# Antibody edits against a bacterial YCII-related protein

The target is a bacterial YCII-related domain-containing protein, and the binder is an antibody Fv, numbered sequentially along each chain. All structures and binding effects here are predictions, not measurements, and may be mistaken.

Target sequence: MEFFCYHRDRPGSLPLREKLLEEHWSYMDRFSLIARGPTFGGDVLAGSVHIVDVPDAAAARAFAFDEPCYQAGAYRDVLVRRWRNVLGRTMWDFPGAGGHLVLGFGCGEPVDLQPVRADGLVAYGPLLSDDGSQWLGTAALVRSEDPAAVLSVDRYDAVEVHDWQPGGRR

Starting design: VH: QVQLVQSGAEVKKPGASVKVSCKASGYALHIYATGWFRQAPGQGLEWIGDILPLYGRINYNEIFKGKATMTADTSTNTAYMELSSLRSEDTAVYYCSRRDDETRGLYWGQGTLVTVSS VL: DIQMTQRPDSLSASVGDRVTMSCKSSQSLLDLFDKKNLLTWYQQKPGQPPKLLIYWASNRESGVPDRFSGSGSGTDFTFTISSLQPEDIATYYCQNAYSASSTFGQGTKVEIK

The predicted pose of the binder on its target:
Amino acid sequence: MEFFCYHRDRPGSLPLREKLLEEHWSYMDRFSLIARGPTFGGDVLAGSVHIVDVPDAAAARAFAFDEPCYQAGAYRDVLVRRWRNVLGRTMWDFPGAGGHLVLGFGCGEPVDLQPVRADGLVAYGPLLSDDGSQWLGTAALVRSEDPAAVLSVDRYDAVEVHDWQPGGRR
Amino acid sequence: QVQLVQSGAEVKKPGASVKVSCKASGYALHIYATGWFRQAPGQGLEWIGDILPLYGRINYNEIFKGKATMTADTSTNTAYMELSSLRSEDTAVYYCSRRDDETRGLYWGQGTLVTVSS
Amino acid sequence: DIQMTQRPDSLSASVGDRVTMSCKSSQSLLDLFDKKNLLTWYQQKPGQPPKLLIYWASNRESGVPDRFSGSGSGTDFTFTISSLQPEDIATYYCQNAYSASSTFGQGTKVEIK
């Protein structure tokens, strides 16, 4: 079962994340990831994405909360959502430079269940409730000059776009 | 205390290059973003770009792509900005800065005057 | 890009006067997660680098005199010197700290009559 996990940095987190970098990598080596990497607003660290394959929602929360930087207080919160891998692949199937995280938050009638434009997609899928019964938005990793265009932006309550780069060991 | 000490003033001819250094003390340059700005005589501050070595990130203002090159040497705790194909319009004071990742405020080097004259 | 507009471009006042200048951004600088307005004020004297005075729109940097203050939210911000001193002759800049393309206002030059 796949889950989108997005840890959001506290102000001043950089020294702590640098100190714990190897511990973080060793932790992540224990899990099957679809995608990963830090997010930014330019030169400002915003968060850390991990799309993980785990048995259930409880395992996804344990994964997100037991993470060394989270335990050390580097993050203000974490978003955990069930997520469906529409592309059926990992970020390592399409190695490359960084791109963008695009998050659409919504409720009610689902939209964007399939990508309209496929160019530059690294990961794409709906955000769902734990049991998969409710549509809660869309999360995508994309390499594009117009990243927000992967979503029908006016159909969401909020849309976030962050710079993203592939994470993990070099 | 956080300090940024820049290399001295330079006089260059059009077409030359200049490389400005920015030595950090009181913190590890590797961890934090270093920004570069310029200020022409009587003008405001213009962003050139920034570099964050921990993540290998480099961001340029579009108008400086191909003209400016930023690097960092973590072993000497020093950042560099090189400006190529100098023109008289590049005459300015060049500043490095460190962004405080908590407040997002900038702490500045003393500036390096680059004069480009024929 | 977020555009930053300062007013006035210059002002002249007497020692002891209250001095006020404004900064307007083309987009909100309010960070919704931390509830902080990511706007910074700097003082720059001739031949010197900018000096940080105010961060998060209203917080004084350590060592900055109490006569300097900032206020405002969203897109509209104000910087005030409560009692102008001779050493306050400088240009004052606001800066967008919300986005990476660090944009500054054009500056407000303060002189003494």

The starting design's heavy-chain CDR-H1 lies against target Leu14 and Pro15, while CDR-H2 covers the target's Pro38, Phe40 and Leu45. Heavy-chain Arg57 and Arg99 form salt bridges with target Asp163 and Asp43. The light-chain CDR-L1 meets target Arg8 and Arg76.

## Design 1

Heavy-chain Tyr55 rests on target Pro38, Phe40 and Leu45, and light-chain Phe33 on target Arg8 and Arg76. Does changing tyrosine 55 to phenylalanine and phenylalanine 33 to glutamine improve or worsen binding?

The prediction is that it improves it, making this the best design so far. Phe55 adds target Leu14 to its contacts, while Gln33 hydrogen-bonds to target Tyr6, Arg8, His162 and the Ala46 backbone. Each probably matches its surroundings better, one oily and one polar, though their contributions cannot be separated.

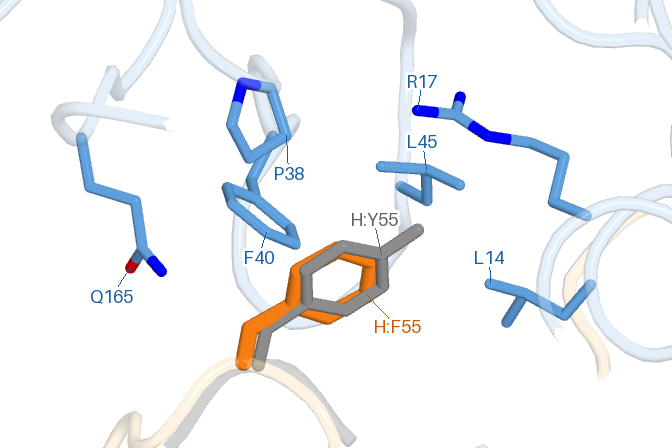
Heavy-chain tyrosine 55 (gray) to phenylalanine (orange), with target residues including Leu14, Pro38, Phe40 and Leu45 in blue. In every panel, a dashed line is a polar contact in that particular model; a bond that most other predictions lack is treated as absent in the text.

## Design 2

In CDR-H3, heavy-chain Asp101 and Arg104 hydrogen-bond to the target backbone at Gly12 and Gly41, respectively. Does changing aspartate 101 to asparagine and arginine 104 to serine raise, lower or preserve binding?

It lowers predicted binding sharply, and no reliable pose emerges. Removing both charges and shortening one side chain may leave this loop poorly anchored.

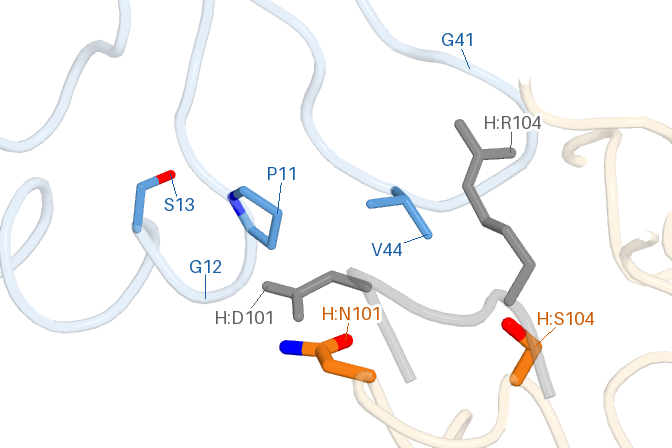
Heavy-chain aspartate 101 to asparagine and arginine 104 to serine, with target Pro11, Gly12, Gly41 and Val44.

## Design 3

Light-chain Gln33 holds its hydrogen-bond network, and light-chain Ala100 touches target Gly42. Does changing glutamine 33 to tyrosine and alanine 100 to tyrosine push affinity up or down?

Down, by the prediction. Tyr33 still touches target Arg8 but trades the network for a hydrogen bond to target Glu160, and Tyr100 finds no new partner. The lost network is a plausible cause.

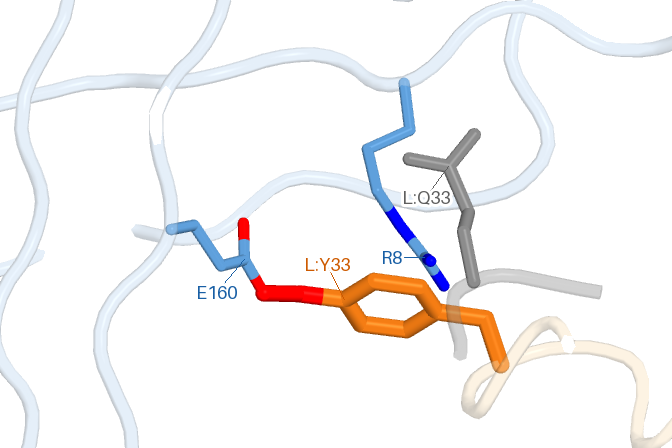
Light-chain glutamine 33 to tyrosine, with the old binder laid onto the new pose beside target Arg8 and Glu160.

## Design 4

Light-chain Tyr98 only grazes target Gly41 and Gly42. What does changing tyrosine 98 to leucine do to complex formation?

It is predicted to leave it essentially unaffected, and the edit is not kept. Leu98 makes a backbone-to-backbone hydrogen bond with target Gly42, which needs no particular side chain.

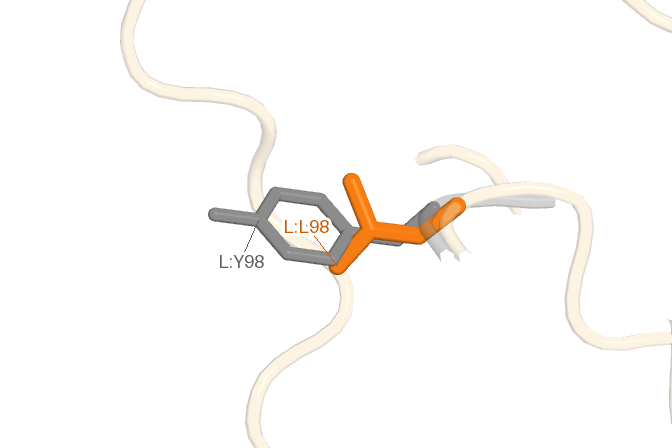
Light-chain tyrosine 98 to leucine, with no target residue close enough to draw.

## Design 5

Heavy-chain Phe55 sits in the target's hydrophobic patch, and heavy-chain Arg57 touches target Phe40, Asp163 and Gln165. Is binding improved or worsened by changing phenylalanine 55 to asparagine and arginine 57 to lysine?

Predicted binding is much worse, and the complex cannot be placed with confidence. Asparagine offers little oily surface, and lysine lacks arginine's flat, hydrogen-bonding tip, so either could be responsible.

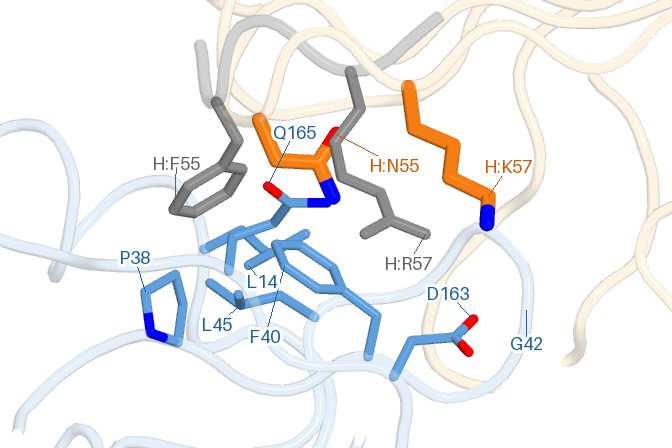
Heavy-chain phenylalanine 55 to asparagine and arginine 57 to lysine, with target Phe40, Leu45, Asp163 and Gln165.

## Design 6

Heavy-chain Arg57 pairs with target Asp163 and hydrogen-bonds to target Gln165. Does changing arginine 57 to tyrosine, by itself, raise, lower or preserve binding?

It lowers it greatly in the prediction. Tyr57 still lies against target Phe40 and bonds to the Gly42 backbone, but both of arginine's polar links are gone. Packing apparently cannot replace the salt bridge.

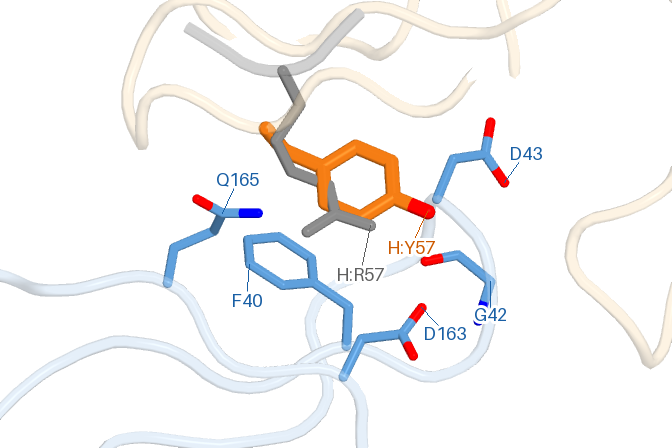
Heavy-chain arginine 57 to tyrosine, with target Phe40, Gly42, Asp163 and Gln165.

## Design 7

Heavy-chain Tyr32 touches target Leu14, and light-chain Asp34 forms a salt bridge with target Arg76. Which way does affinity move on changing tyrosine 32 to leucine and aspartate 34 to tyrosine?

Far down, as computed, with no trustworthy pose. Tyrosine cannot supply the charge that pairs with target Arg76, although the heavy-chain edit may also contribute.

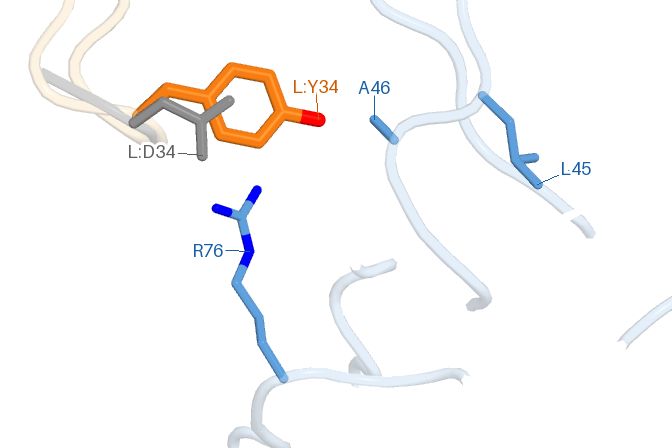
Light-chain aspartate 34 to tyrosine, laid onto the earlier design's pose near target Leu45, Ala46 and Arg76.

## Design 8

Heavy-chain Arg104 leans on target Val44 and bonds to the Gly41 backbone. How does complex formation respond to changing arginine 104 to glutamine?

It is predicted to be disfavored. Gln104 keeps the valine contact but loses the hydrogen bond, and gains at heavy-chain Asp101 do not compensate. Arginine's reach probably matters here.

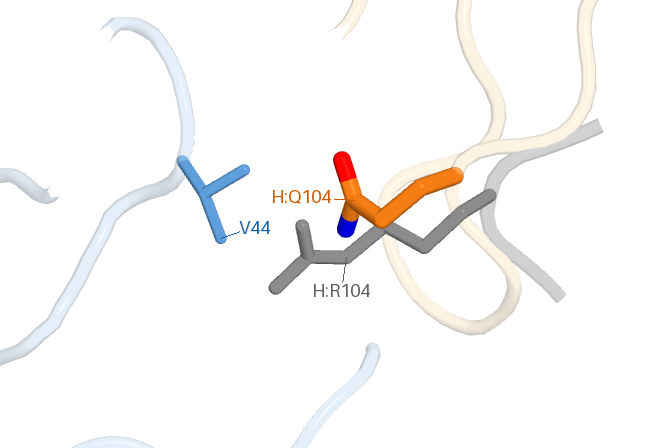
Heavy-chain arginine 104 to glutamine, with the old binder laid onto the new pose beside target Val44.

## Design 9

Heavy-chain Asp50 sits near the like-charged target Asp43. Does changing aspartate 50 to glutamate improve or worsen binding?

It worsens predicted binding. Glu50 presses against target Asp43, which loses its salt bridge to heavy-chain Arg99 and pairs with heavy-chain Arg57 instead. The longer acid seems to disturb a better arrangement of charges.

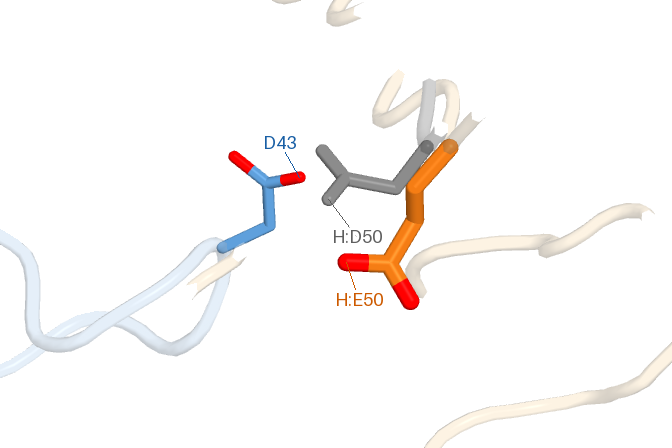
Heavy-chain aspartate 50 to glutamate, with target Asp43.

## Design 10

Heavy-chain Tyr32 contacts target Leu14. Is binding raised, lowered or preserved by changing tyrosine 32 to tryptophan?

Computed binding is lowered substantially. Trp32 merely brushes target Gly12, Leu14 and Pro15, while heavy-chain Arg57 and light-chain Gln33 each lose a hydrogen bond. The different shape may unsettle the fit, but the contacts do not fully explain so large a drop.

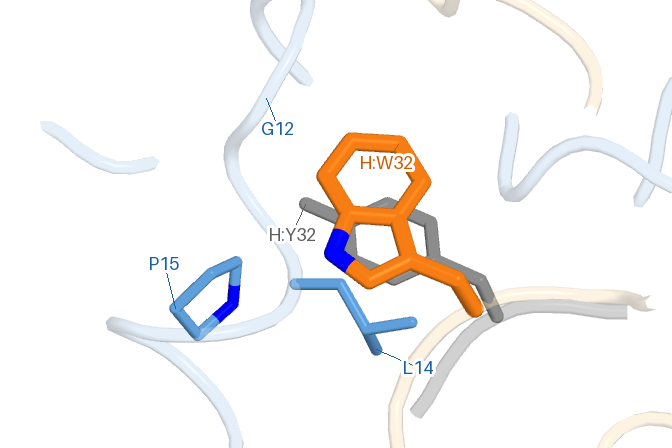
Heavy-chain tyrosine 32 to tryptophan, with target Gly12, Leu14 and Pro15.

## Design 11

Heavy-chain Glu102 rests on target Pro11, and light-chain Gln33 bonds to target Arg8 and its neighbors. Does changing glutamate 102 to phenylalanine and glutamine 33 to arginine send affinity up or down?

Steeply down, according to the prediction, and the pose shifts. Phe102 has no lasting target contact, while Arg33 gives up the hydrogen bonds and puts positive charge beside target Arg8. Repulsion may be part of the cost.

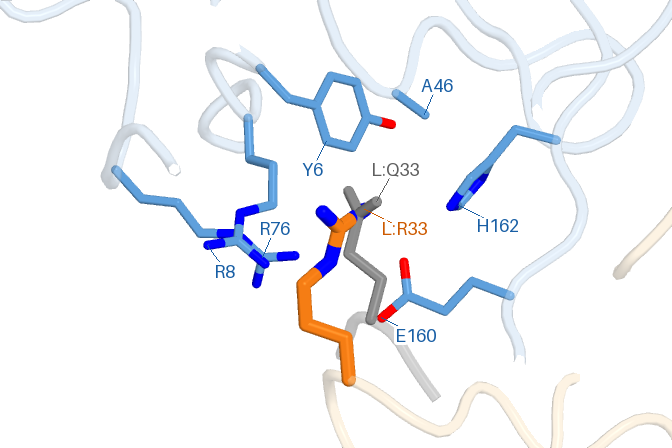
Light-chain glutamine 33 to arginine, with target Tyr6, Arg8, Ala46 and His162.

## Design 12

Light-chain Asp34 pairs with target Arg76. What follows for complex formation from changing aspartate 34 to threonine?

It is predicted to be less favorable. Thr34 makes no consistent target contact, and heavy-chain Arg57 lets go of target Gln165. This lone edit suggests that the salt bridge is worth keeping.

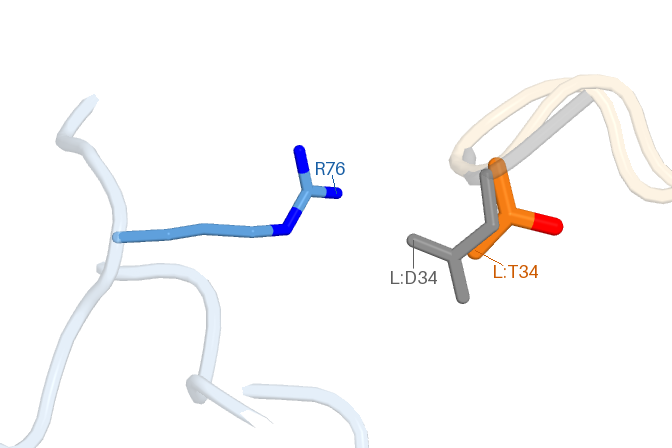
Light-chain aspartate 34 to threonine, with target Arg76.

## Design 13

Heavy-chain Ile31 lies along target Leu14, Pro15 and Glu18, and light-chain Ala100 touches target Gly42. Does changing isoleucine 31 to leucine and alanine 100 to arginine improve or worsen binding?

Neither; the prediction looks neutral, so the edits are set aside. Arg100 gains a salt bridge to target Asp163, while Leu31 loses target Leu14 and heavy-chain Arg57 loses its bond to target Gln165. Gains and losses may cancel.

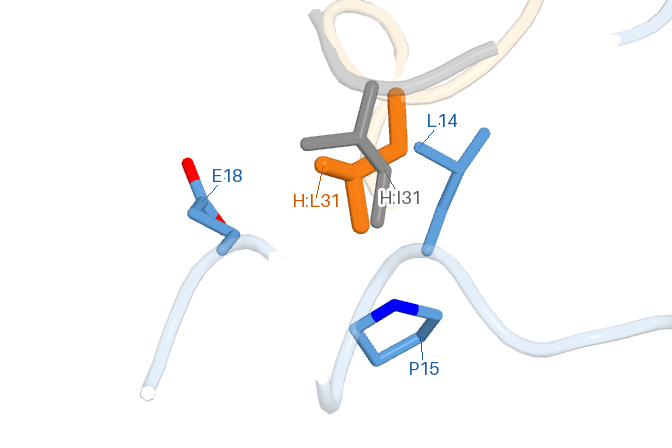
Heavy-chain isoleucine 31 to leucine, with target Leu14, Pro15 and Glu18.

## Design 14

Light-chain Gln33 supplies hydrogen bonds, and light-chain Asp34 the salt bridge to target Arg76. Does changing glutamine 33 to threonine and aspartate 34 to glutamine raise, lower or preserve binding?

It lowers expected binding. Thr33 scarcely reaches target Arg76 and Glu160, and Gln34 has no stable partner. Polarity alone seems insufficient without suitable length and charge.

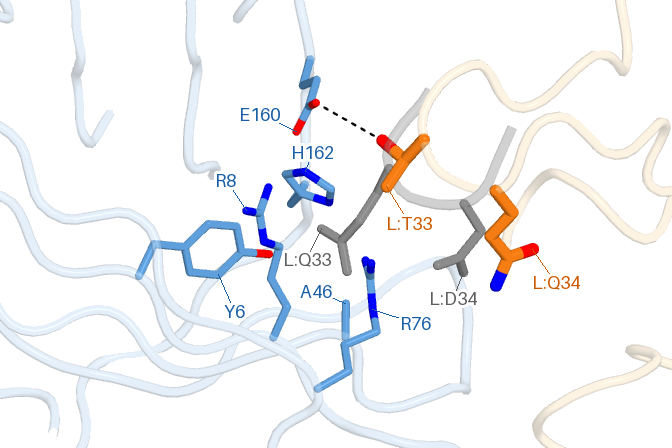
Light-chain glutamine 33 to threonine and aspartate 34 to glutamine, with target Tyr6, Arg8, Arg76 and His162.

## Design 15

Heavy-chain Ile31 touches target Leu14, Pro15 and Glu18, while heavy-chain Leu54 touches only Glu18. Does affinity go up or down on changing isoleucine 31 to leucine and leucine 54 to tyrosine?

Up, in the prediction, and this becomes the best design so far. Leu31 keeps isoleucine's contacts, and Tyr54 spans target Leu14 and Glu18. Fuller coverage of this helix may explain the gain, though neither edit is tested alone.

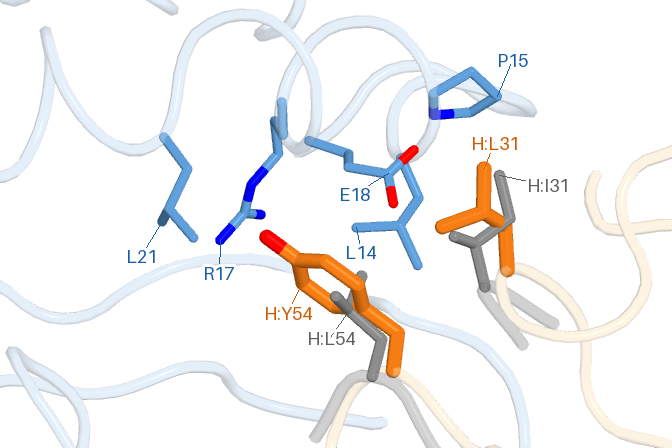
Heavy-chain isoleucine 31 to leucine and leucine 54 to tyrosine, with target Leu14, Pro15 and Glu18.

## Design 16

Heavy-chain Leu52 rests against target Phe40. What is the effect on complex formation of changing leucine 52 to phenylalanine?

It is predicted to be favored, and the edit is kept. Phe52 retains target Phe40 and also reaches Leu14. The larger ring probably fills the hydrophobic space between them.

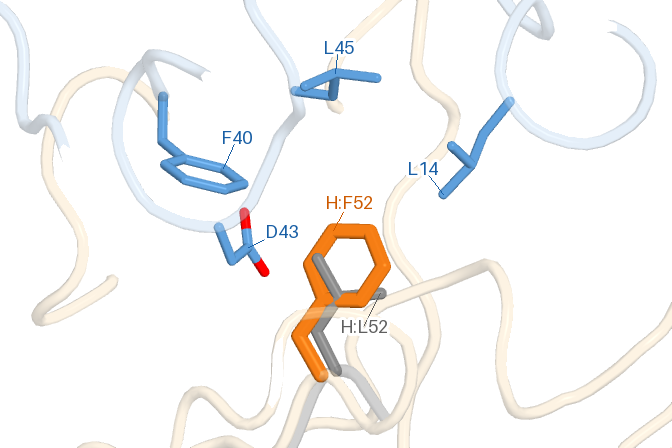
Heavy-chain leucine 52 to phenylalanine, with target Leu14, Phe40, Asp43 and Leu45.

## The final design and what the target wants

Design 16 is the best overall, with a confidently modelled interface and far better predicted binding than the start. It carries heavy-chain Leu31, Phe52, Tyr54 and Phe55, and light-chain Gln33.

Final design: VH: QVQLVQSGAEVKKPGASVKVSCKASGYALHLYATGWFRQAPGQGLEWIGDIFPYFGRINYNEIFKGKATMTADTSTNTAYMELSSLRSEDTAVYYCSRRDDETRGLYWGQGTLVTVSS VL: DIQMTQRPDSLSASVGDRVTMSCKSSQSLLDLQDKKNLLTWYQQKPGQPPKLLIYWASNRESGVPDRFSGSGSGTDFTFTISSLQPEDIATYYCQNAYSASSTFGQGTKVEIK

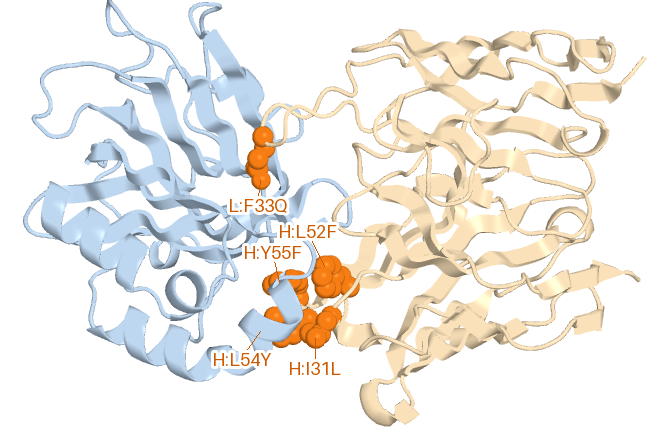
The whole final complex, with the target pale blue, the binder pale orange and side chains that differ from the start as orange spheres.

The predictions favor aromatic side chains at heavy-chain 52, 54 and 55, with an aliphatic one at 31, gathered around target Leu14 and the neighboring Phe40 patch.

Around that core, they favor specific polar partners: heavy-chain Arg57 for target Asp163, heavy-chain Arg104 for the target's Gly41 backbone, light-chain Gln33 for target Tyr6, Arg8 and His162, and light-chain Asp34 for target Arg76. Heavy-chain Arg99, never edited, pairs with target Asp43.

They disfavor replacing those partners, lengthening the acid at heavy-chain 50, or swapping heavy-chain Tyr32 for tryptophan. Positive charge beside target Arg8 also looks risky, although it is tested only alongside another edit.